Engineer: The target is Ribonuclease H from Chloroflexota: MPRAATPDYVIIFDGGSRGNPGPGYGSYIIRTRDGREDRRRLNFDETMTSNEAEYRTLIAALEDLIGRIQRTGKDPSAFTLEIRGDSQLVLAQLQGTFRVRAPHLRPLQQAAHERLSRFRRVRLVWQPREASASELGH

The starting minibinder is: NPDVTVRFYKKKHDGEYWLIVEVKMPKFELVLPVPLKDGSDEAFQKEKAKSQEFLASVGIEYREI

Here is the predicted structure of the unmutated complex.
């Protein structure tokens, strides 16, 4: 794997549904440069596609991280962020200039991209589902 | 789009070969590691072509570097 400078924060996330569509769920870790991690698990209590669950999980993680940064009196633009996920399509769509053909995903893609764009730099890294499951405790 | 560049390269890690697809644009970098069958140029070019198809399918216009 190519190596970049160590980011200030890492988000590892995974979303899914029981059936596609089906009840949505997700989980994420926020890891700081000093190695501290915080884990969250989500149940959305509504029917959605697995891609929708992926997006909603990432948005929840970004809102959590941005809120933490702001509570310390700082702005996300001071920080670099790495995002790790197991969907090549979702990660490619997060860059913001890419085609999103599913109309119900467009608002989610826009919301995620807007939050990512607040950071100084963003690195999006695909990894296999097994690596995400191990880190997220699945 | 002259602000989007893509680099394709082969990397060996722990005895396995990978195609690394790096998509760079202002503020964003996307890294897609793709396992290769072996270290041959044929395996690399086969997976590179598939990755190029994927990038086109999501609407990425880029300059290869």
């Amino acid at each position: 794997m190519p190596r970049a400078a160590t980011p200030d924060y890492v988000i590892i996330f995974d979303g899914g549904s029981r059936g596609n569509p089906g009840p949505g769920y997700g989980s994420y870790i926020i890891r700081t440069r000093d190695g501290r991690e915080d884990r969250r698990r989500l149940n959305f209590d509504e029917t959605m596609t697995s891609n929708e669950a992926e997006y909603r999980t990432l948005i929840a993680a970004l809102e959590d991280l941005i809120g933490r940064i702001q509570r310390t009196g700082k702005d996300p633009s001071a920080f670099t962020l790495e995002i790790r996920g197991d969907s090549q399509l979702v990660l490619a769509q997060l860059q913001g200039t890419f085609r999103v053909r599913a109309p119900h995903l467009r608002p989610l893609q826009q919301a995620a991209h807007e939050r990512l764009s607040r950071f100084r730099r963003v690195r999006l890294v695909w990894q296999p589902r097994e690596a995400s499951a191990s880190e997220l405790g699945h | 789009n002259p602000d989007v560049t893509v680099r394709f390269y082969k990397k060996k890690h722990d005895g396995e070969y990978w195609l690394i697809v790096e998509v760079k644009m202002p503020k964003f970098e996307l890294v897609l590691p793709v396992p290769l069958k072996d270290g041959s140029d044929e395996a690399f070019q086969k997976e590179k072509a598939k990755s190029q198809e994927f990038l086109a399918s999501v609407g990425i216009e880029y300059r290869e570097i």

Analyst: Every structure and shift in binding discussed here is a computational prediction, not an experimental observation.

Engineer: What does K27Y+P33Y do to the binder?

Analyst: It is predicted to bind worse. The loop residue K27 hydrogen-bonds to the target backbone at S117, F119 and V122, whereas Y27 only grazes V122. In the third strand, Y33 adds backbone bonds with target P2 and W126. The loss at the loop may outweigh that gain, but the two effects aren't separated.

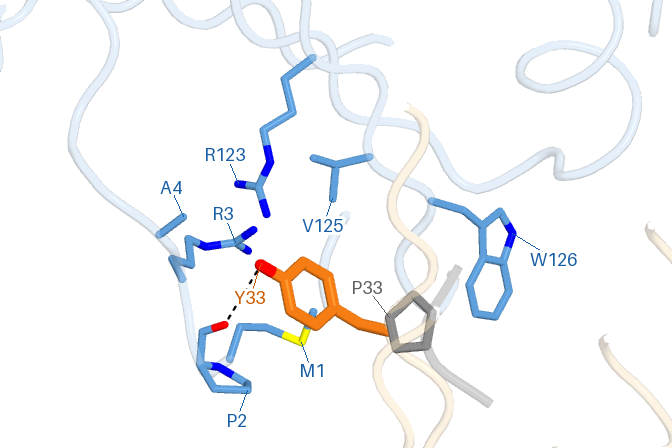
P33Y near target M1, P2, V125 and W126, with the old side chain gray, the new one orange and target residues blue. These views use one predicted model apiece and draw its polar contacts as dashes; a bond that most other predictions lack is treated as absent in the text.

Engineer: What about V58I, in the binder's helix?

Analyst: That is predicted to destabilize the complex. Valine rests against target A92 and shares a backbone hydrogen bond with target R99. Isoleucine trades both for contact with target F98, and binder F54 loses target L89. In this setting, the extra methyl group may shift how the helix sits.

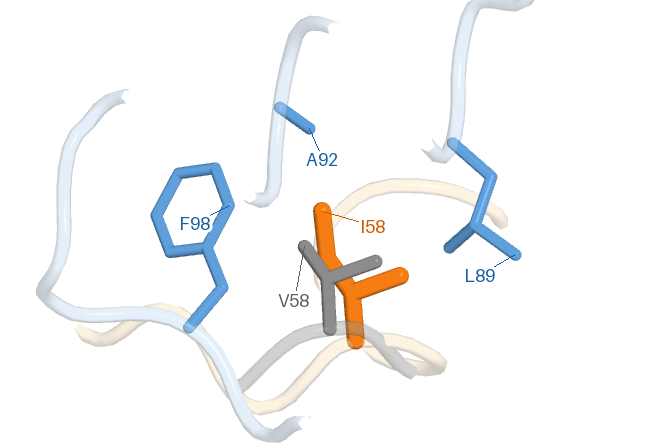
V58I beside target L89, A92 and F98.

Engineer: And two neighboring aromatics, K27Y+F28W?

Analyst: The pair is predicted to bind worse. In the third strand, W28 keeps phenylalanine's contacts with target Q95, H113, L116 and V122 and adds L94, S117 and L124. Y27, however, loses the bonds to target S117 and F119. Touching more of the target doesn't guarantee an improvement, though either change could be responsible.

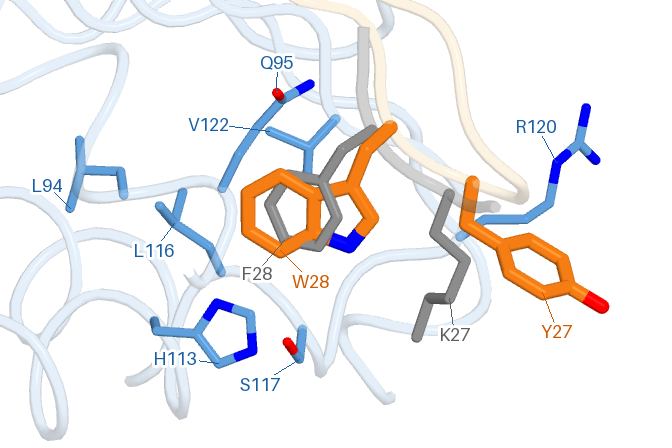
K27Y+F28W among target Q95, H113, L116, S117 and V122.

Engineer: How does K11I+F28N fare?

Analyst: It is predicted to bind much worse. Small, polar N28 only skims target Q95 and V122, leaving the largely hydrophobic patch that the ring covers. In the first strand, I11 loses lysine's bond to the target M1 backbone and its contact with target P2. Both losses plausibly contribute.

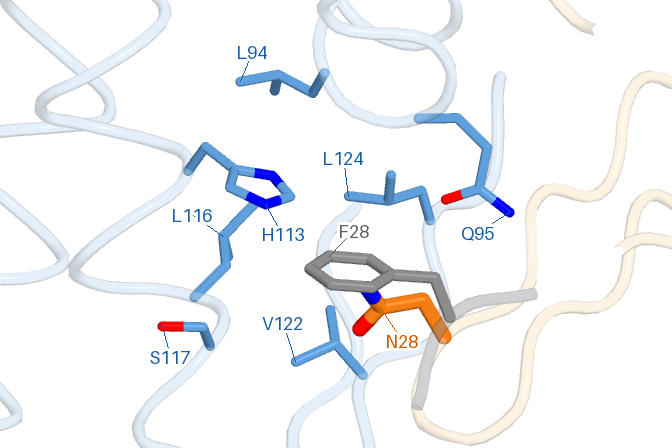
F28N with target Q95, H113, L116 and V122.

Engineer: What if K27D reverses the charge in the loop?

Analyst: That is predicted to destabilize the complex severely. The modelled placement is too uncertain to describe new contacts. Lysine can donate hydrogen bonds to the backbone carbonyls of target S117 and F119, while aspartate cannot and might repel them, which is a likely explanation.

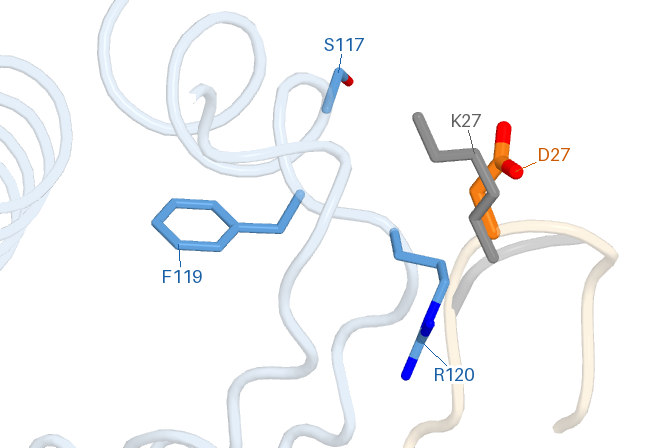
K27D near target S117, F119 and R120.

Engineer: What comes of K11M+V31M?

Analyst: This variant is predicted to bind far worse. M11 gives up the bond to target M1 and scarcely reaches target P2. In the third strand, M31 retains valine's backbone bonds to target L124 and W126 and its contacts with R123 and V125. The visible loss is at binder position 11, but a flexible methionine at 31 could also cost something.

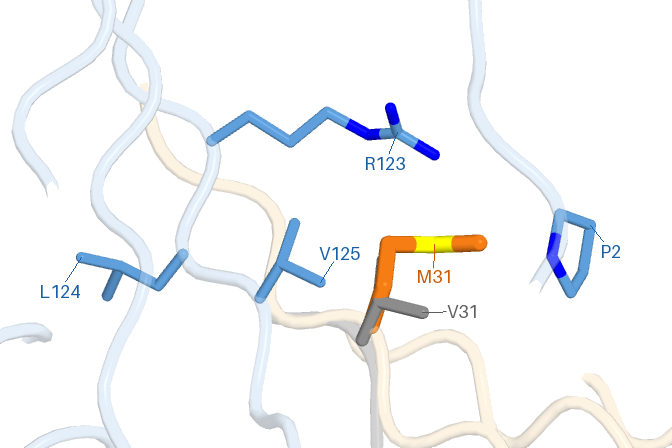
V31M alongside target P2, R123, L124 and V125.

Engineer: What happens with S51Y in the helix?

Analyst: It is predicted to bind better, and becomes the baseline. Serine has no lasting contact with the target, while tyrosine is long enough to lie against target Q88 and hydrogen-bond to it. Binder V23 also picks up target Q95, and binder L32 meets target W126, although binder V31 loses target V125.

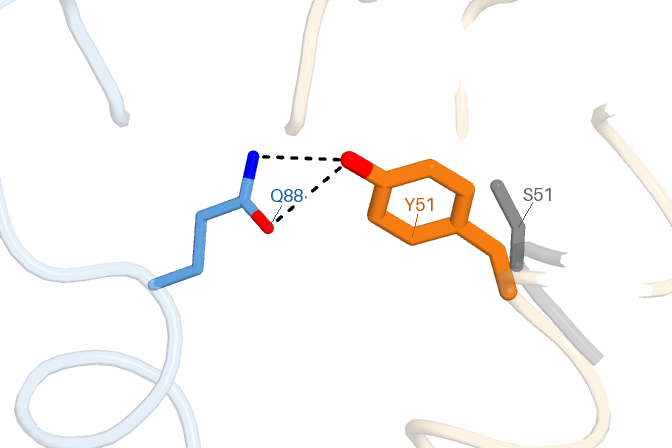
S51Y next to target Q88.

Engineer: With Y51 in place, what does V31A do?

Analyst: It is predicted to destabilize the complex greatly. The backbone bonds to target L124 and W126 survive, so the local contacts don't explain it. Alanine favors strands less than valine does and may loosen the fit. Elsewhere, binder K27 and Y51 lose their bonds to target F119 and Q88, respectively.

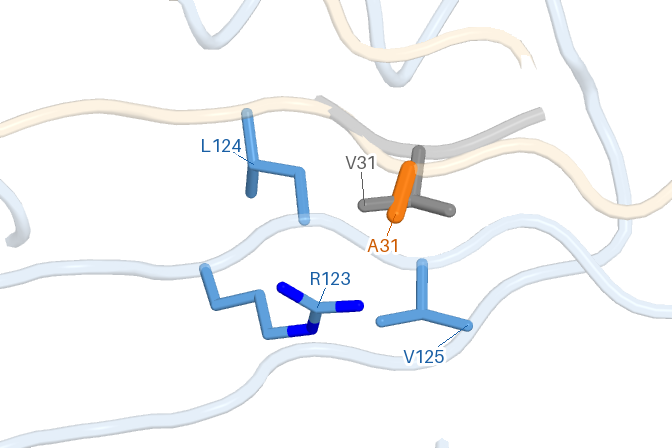
V31A opposite target R123, L124 and V125.

Engineer: And V23S+L32Y, in the second and third strands?

Analyst: Together they are predicted to bind much worse. S23 adds a hydrogen bond to target Q95, and Y32 bonds to target Q88 while staying against W126. Yet binder Y51 no longer lies against Q88, binder V58 leaves target A92, and binder K27 loses target F119. The two tyrosines may compete for space, though neither change is tested alone.

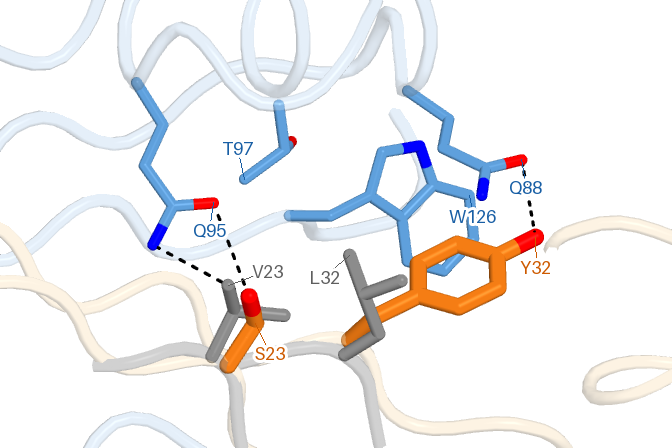
V23S+L32Y with target Q88, Q95, T97 and W126.

Engineer: How does Y51L compare with the baseline?

Analyst: Leucine is predicted to bind far worse. Both the ring contact and the hydrogen bond with target Q88 vanish, with nothing persistent in their place, and binder V23 loses target Q95. Since neither serine nor leucine engages Q88, this position seems to need reach together with a polar tip.

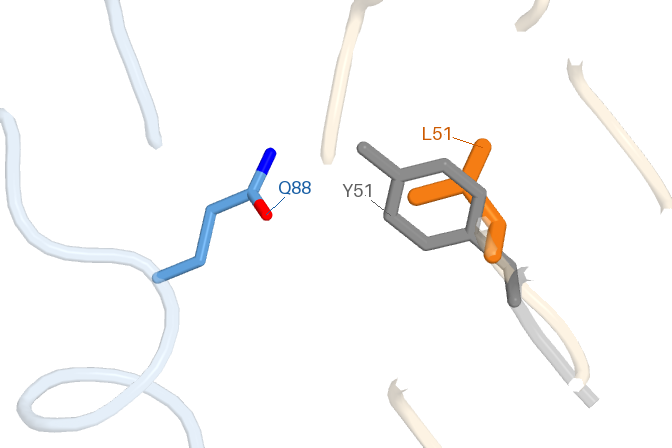
Y51L beside target Q88.

Engineer: What is the outcome for K27Y+V58W?

Analyst: The combination is predicted to destabilize the complex strongly. Y27 keeps the backbone pairing with target V122 but again loses S117 and F119. Bulky W58 contacts target F98 instead of A92, while binder F54 and Y51 lose their packing with target A92 and Q88. Both loop and helix appear disturbed.

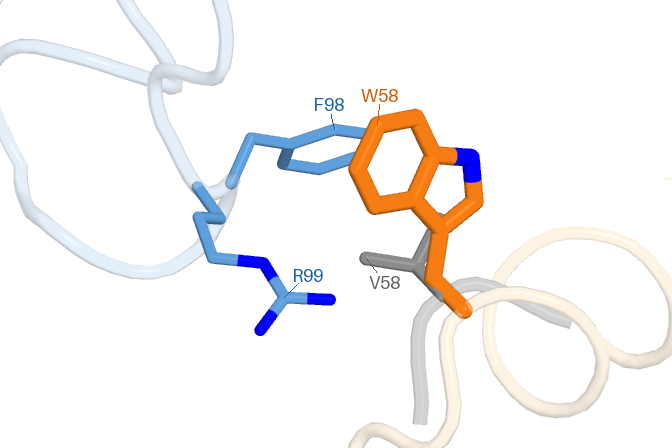
V58W near target F98 and R99, with the old binder overlaid on the new pose.

Engineer: What about L30M, in the third strand?

Analyst: It is predicted to bind much worse. Methionine meets the same target residues as leucine, L91, A92, Q95 and L124, so those contacts offer no explanation. Binder Y51 and V58 do lose packing with target Q88 and A92, suggesting that leucine's branched shape helps seat the helix.

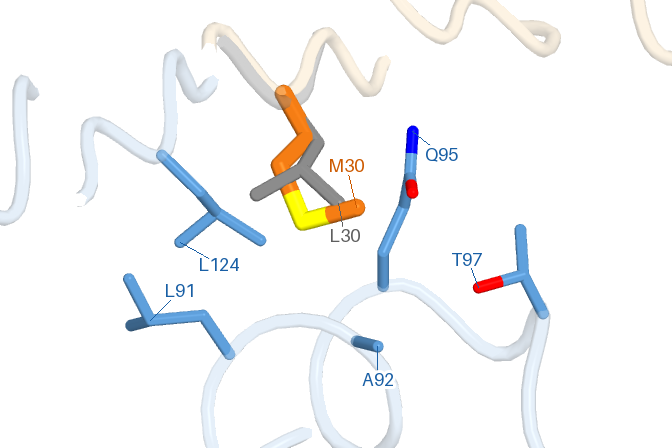
L30M amid target L91, A92, Q95 and L124.

Engineer: And E29Q+P33I, along that same strand?

Analyst: That pair is predicted to stabilize the complex, and joins Y51 in the baseline. Q29 gives up the salt bridge to target R123 but still touches it and keeps the backbone bonds to V122 and L124. I33, which has the amide hydrogen that proline lacks, forms a backbone bond with target W126 and nestles against Q127, A133 and L136. Binder Y9 and K11 gain bonds to target H138 and L136. Longer strand pairing is a plausible cause, but the credit belongs to both changes together.

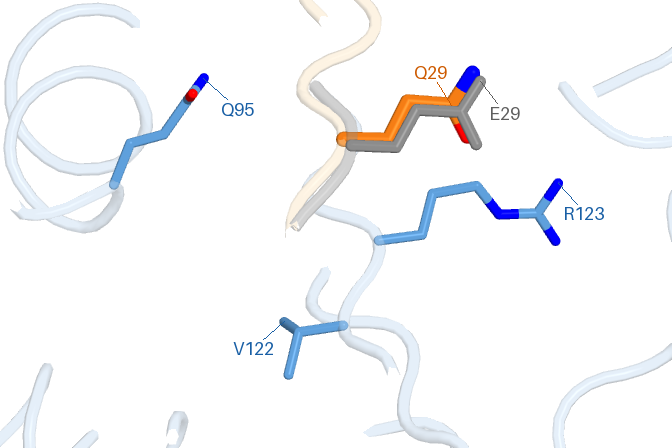
E29Q with target Q95, V122 and R123.

Engineer: From there, what does M25Y+V58I give?

Analyst: The variant is predicted to bind worse. In the second strand, Y25 preserves methionine's contact with target Q95 and adds a hydrogen bond. I58 stays against target A92 but loses the backbone bond to R99. This variant alone can't show which change matters more.

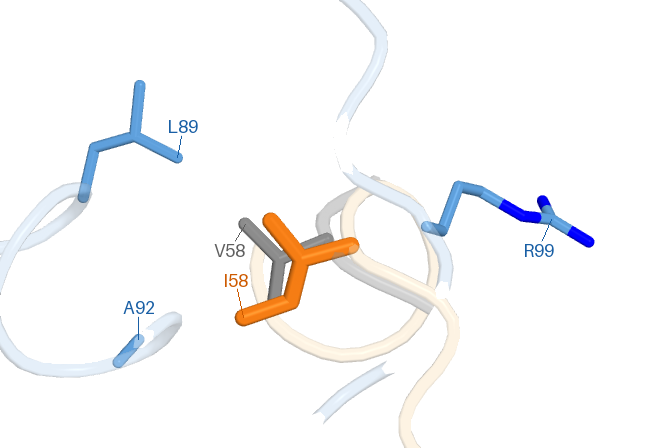
V58I near target L89, A92 and R99.

Engineer: What about P2K, near the binder's own N terminus?

Analyst: Predicted binding is about the same, so the baseline stands. Neither proline nor lysine makes a sustained target contact from this loop. Binder Y9 loses its bond to target H138, and binder K11 and I20 lose packing with target L136 and H138, so those interactions may contribute little.

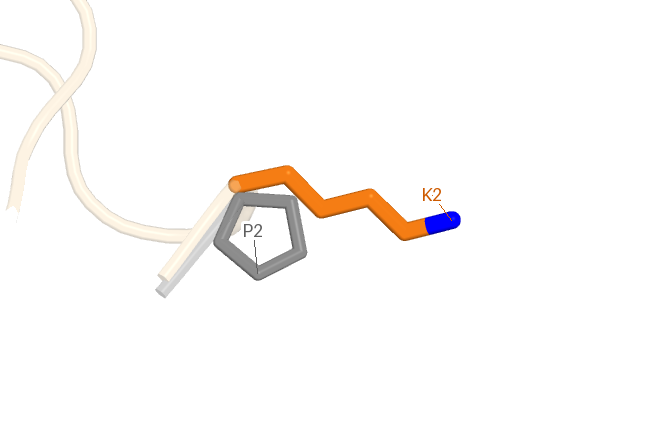
P2K on the binder, with no target residue close enough to draw.

Engineer: How does V31I do?

Analyst: It leaves predicted binding essentially unchanged and isn't kept. Isoleucine retains the backbone bonds to target L124 and W126 and the contact with H138, and also reaches R123. Like valine, and unlike alanine or methionine, it branches at the beta carbon, which probably suits this strand.

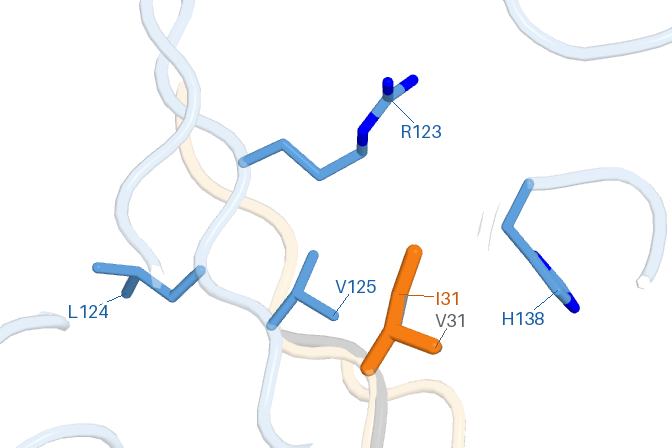
V31I beside target R123, L124, V125 and H138.

Engineer: And the combination V31I+V58I?

Analyst: It is predicted to bind about as well as the baseline, which stays. I31 again adds target R123. I58 loses target A92 but holds the backbone bond to R99, and binder V23 gains a bond to target Q95. These differences may be small or may cancel.

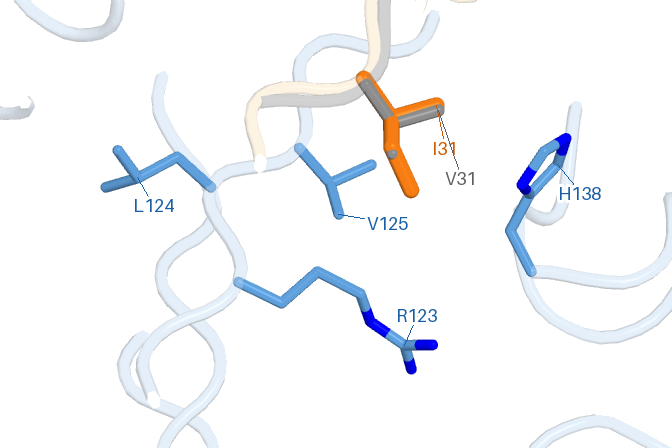
V31I in the paired variant, with target R123, L124, V125 and H138.

Engineer: What does V58I do alone on this baseline?

Analyst: It is predicted to make no real difference, and valine stays. Contact with target A92 goes, but the R99 backbone bond remains. That bond is missing in both I58 variants predicted to bind worse, so tolerance of isoleucine may depend on keeping it. The result also suggests that the cost of M25Y+V58I comes from Y25 or from the combination.

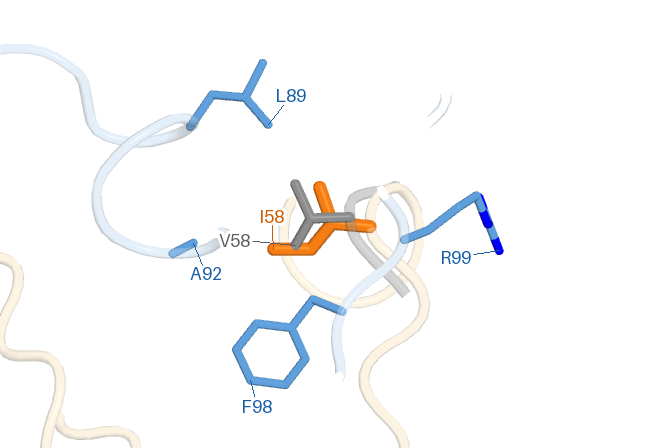
V58I among target L89, A92, F98 and R99.

Engineer: Which design is best overall?

Analyst: The one carrying E29Q+P33I+S51Y, which is predicted to bind far better than the start, with a confidently modelled interface: NPDVTVRFYKKKHDGEYWLIVEVKMPKFQLVLIVPLKDGSDEAFQKEKAKYQEFLASVGIEYREI

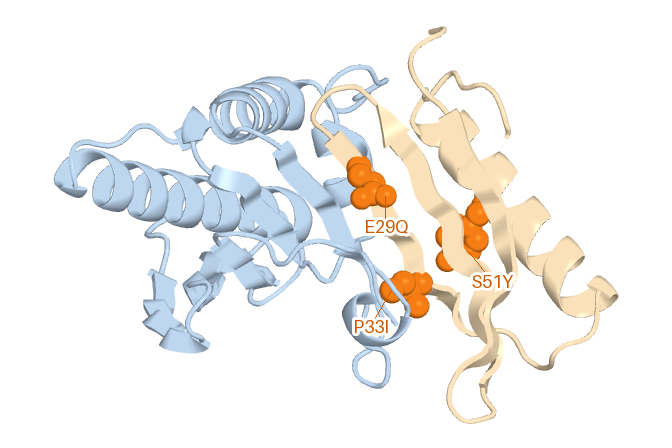
The whole final complex, with the target pale blue, the binder pale orange and the side chains of E29Q+P33I+S51Y as orange spheres.

Engineer: So what does this target want from a binder?

Analyst: The predictions favor a strand whose backbone, at binder positions 27, 29, 31 and 33, pairs with target V122, L124 and W126. Along it, they favor lysine at 27 to reach the target backbone at S117 and F119, phenylalanine at 28 against target H113 and L116, leucine at 30 against target L91 and A92, and a beta-branched residue at 31. Q29 and I33 are favored as a pair, even without the salt bridge to target R123.

On the binder's helix, they favor tyrosine at 51 for target Q88, with F54 and a compact valine at 58 covering target A92. They argue against aspartate at binder position 27, methionine at 30, alanine at 31 and leucine at 51. Tyrosine at 27 or 32, replacements for F28 or K11, and tryptophan at 58 also look unfavorable, though that evidence comes only from combined changes.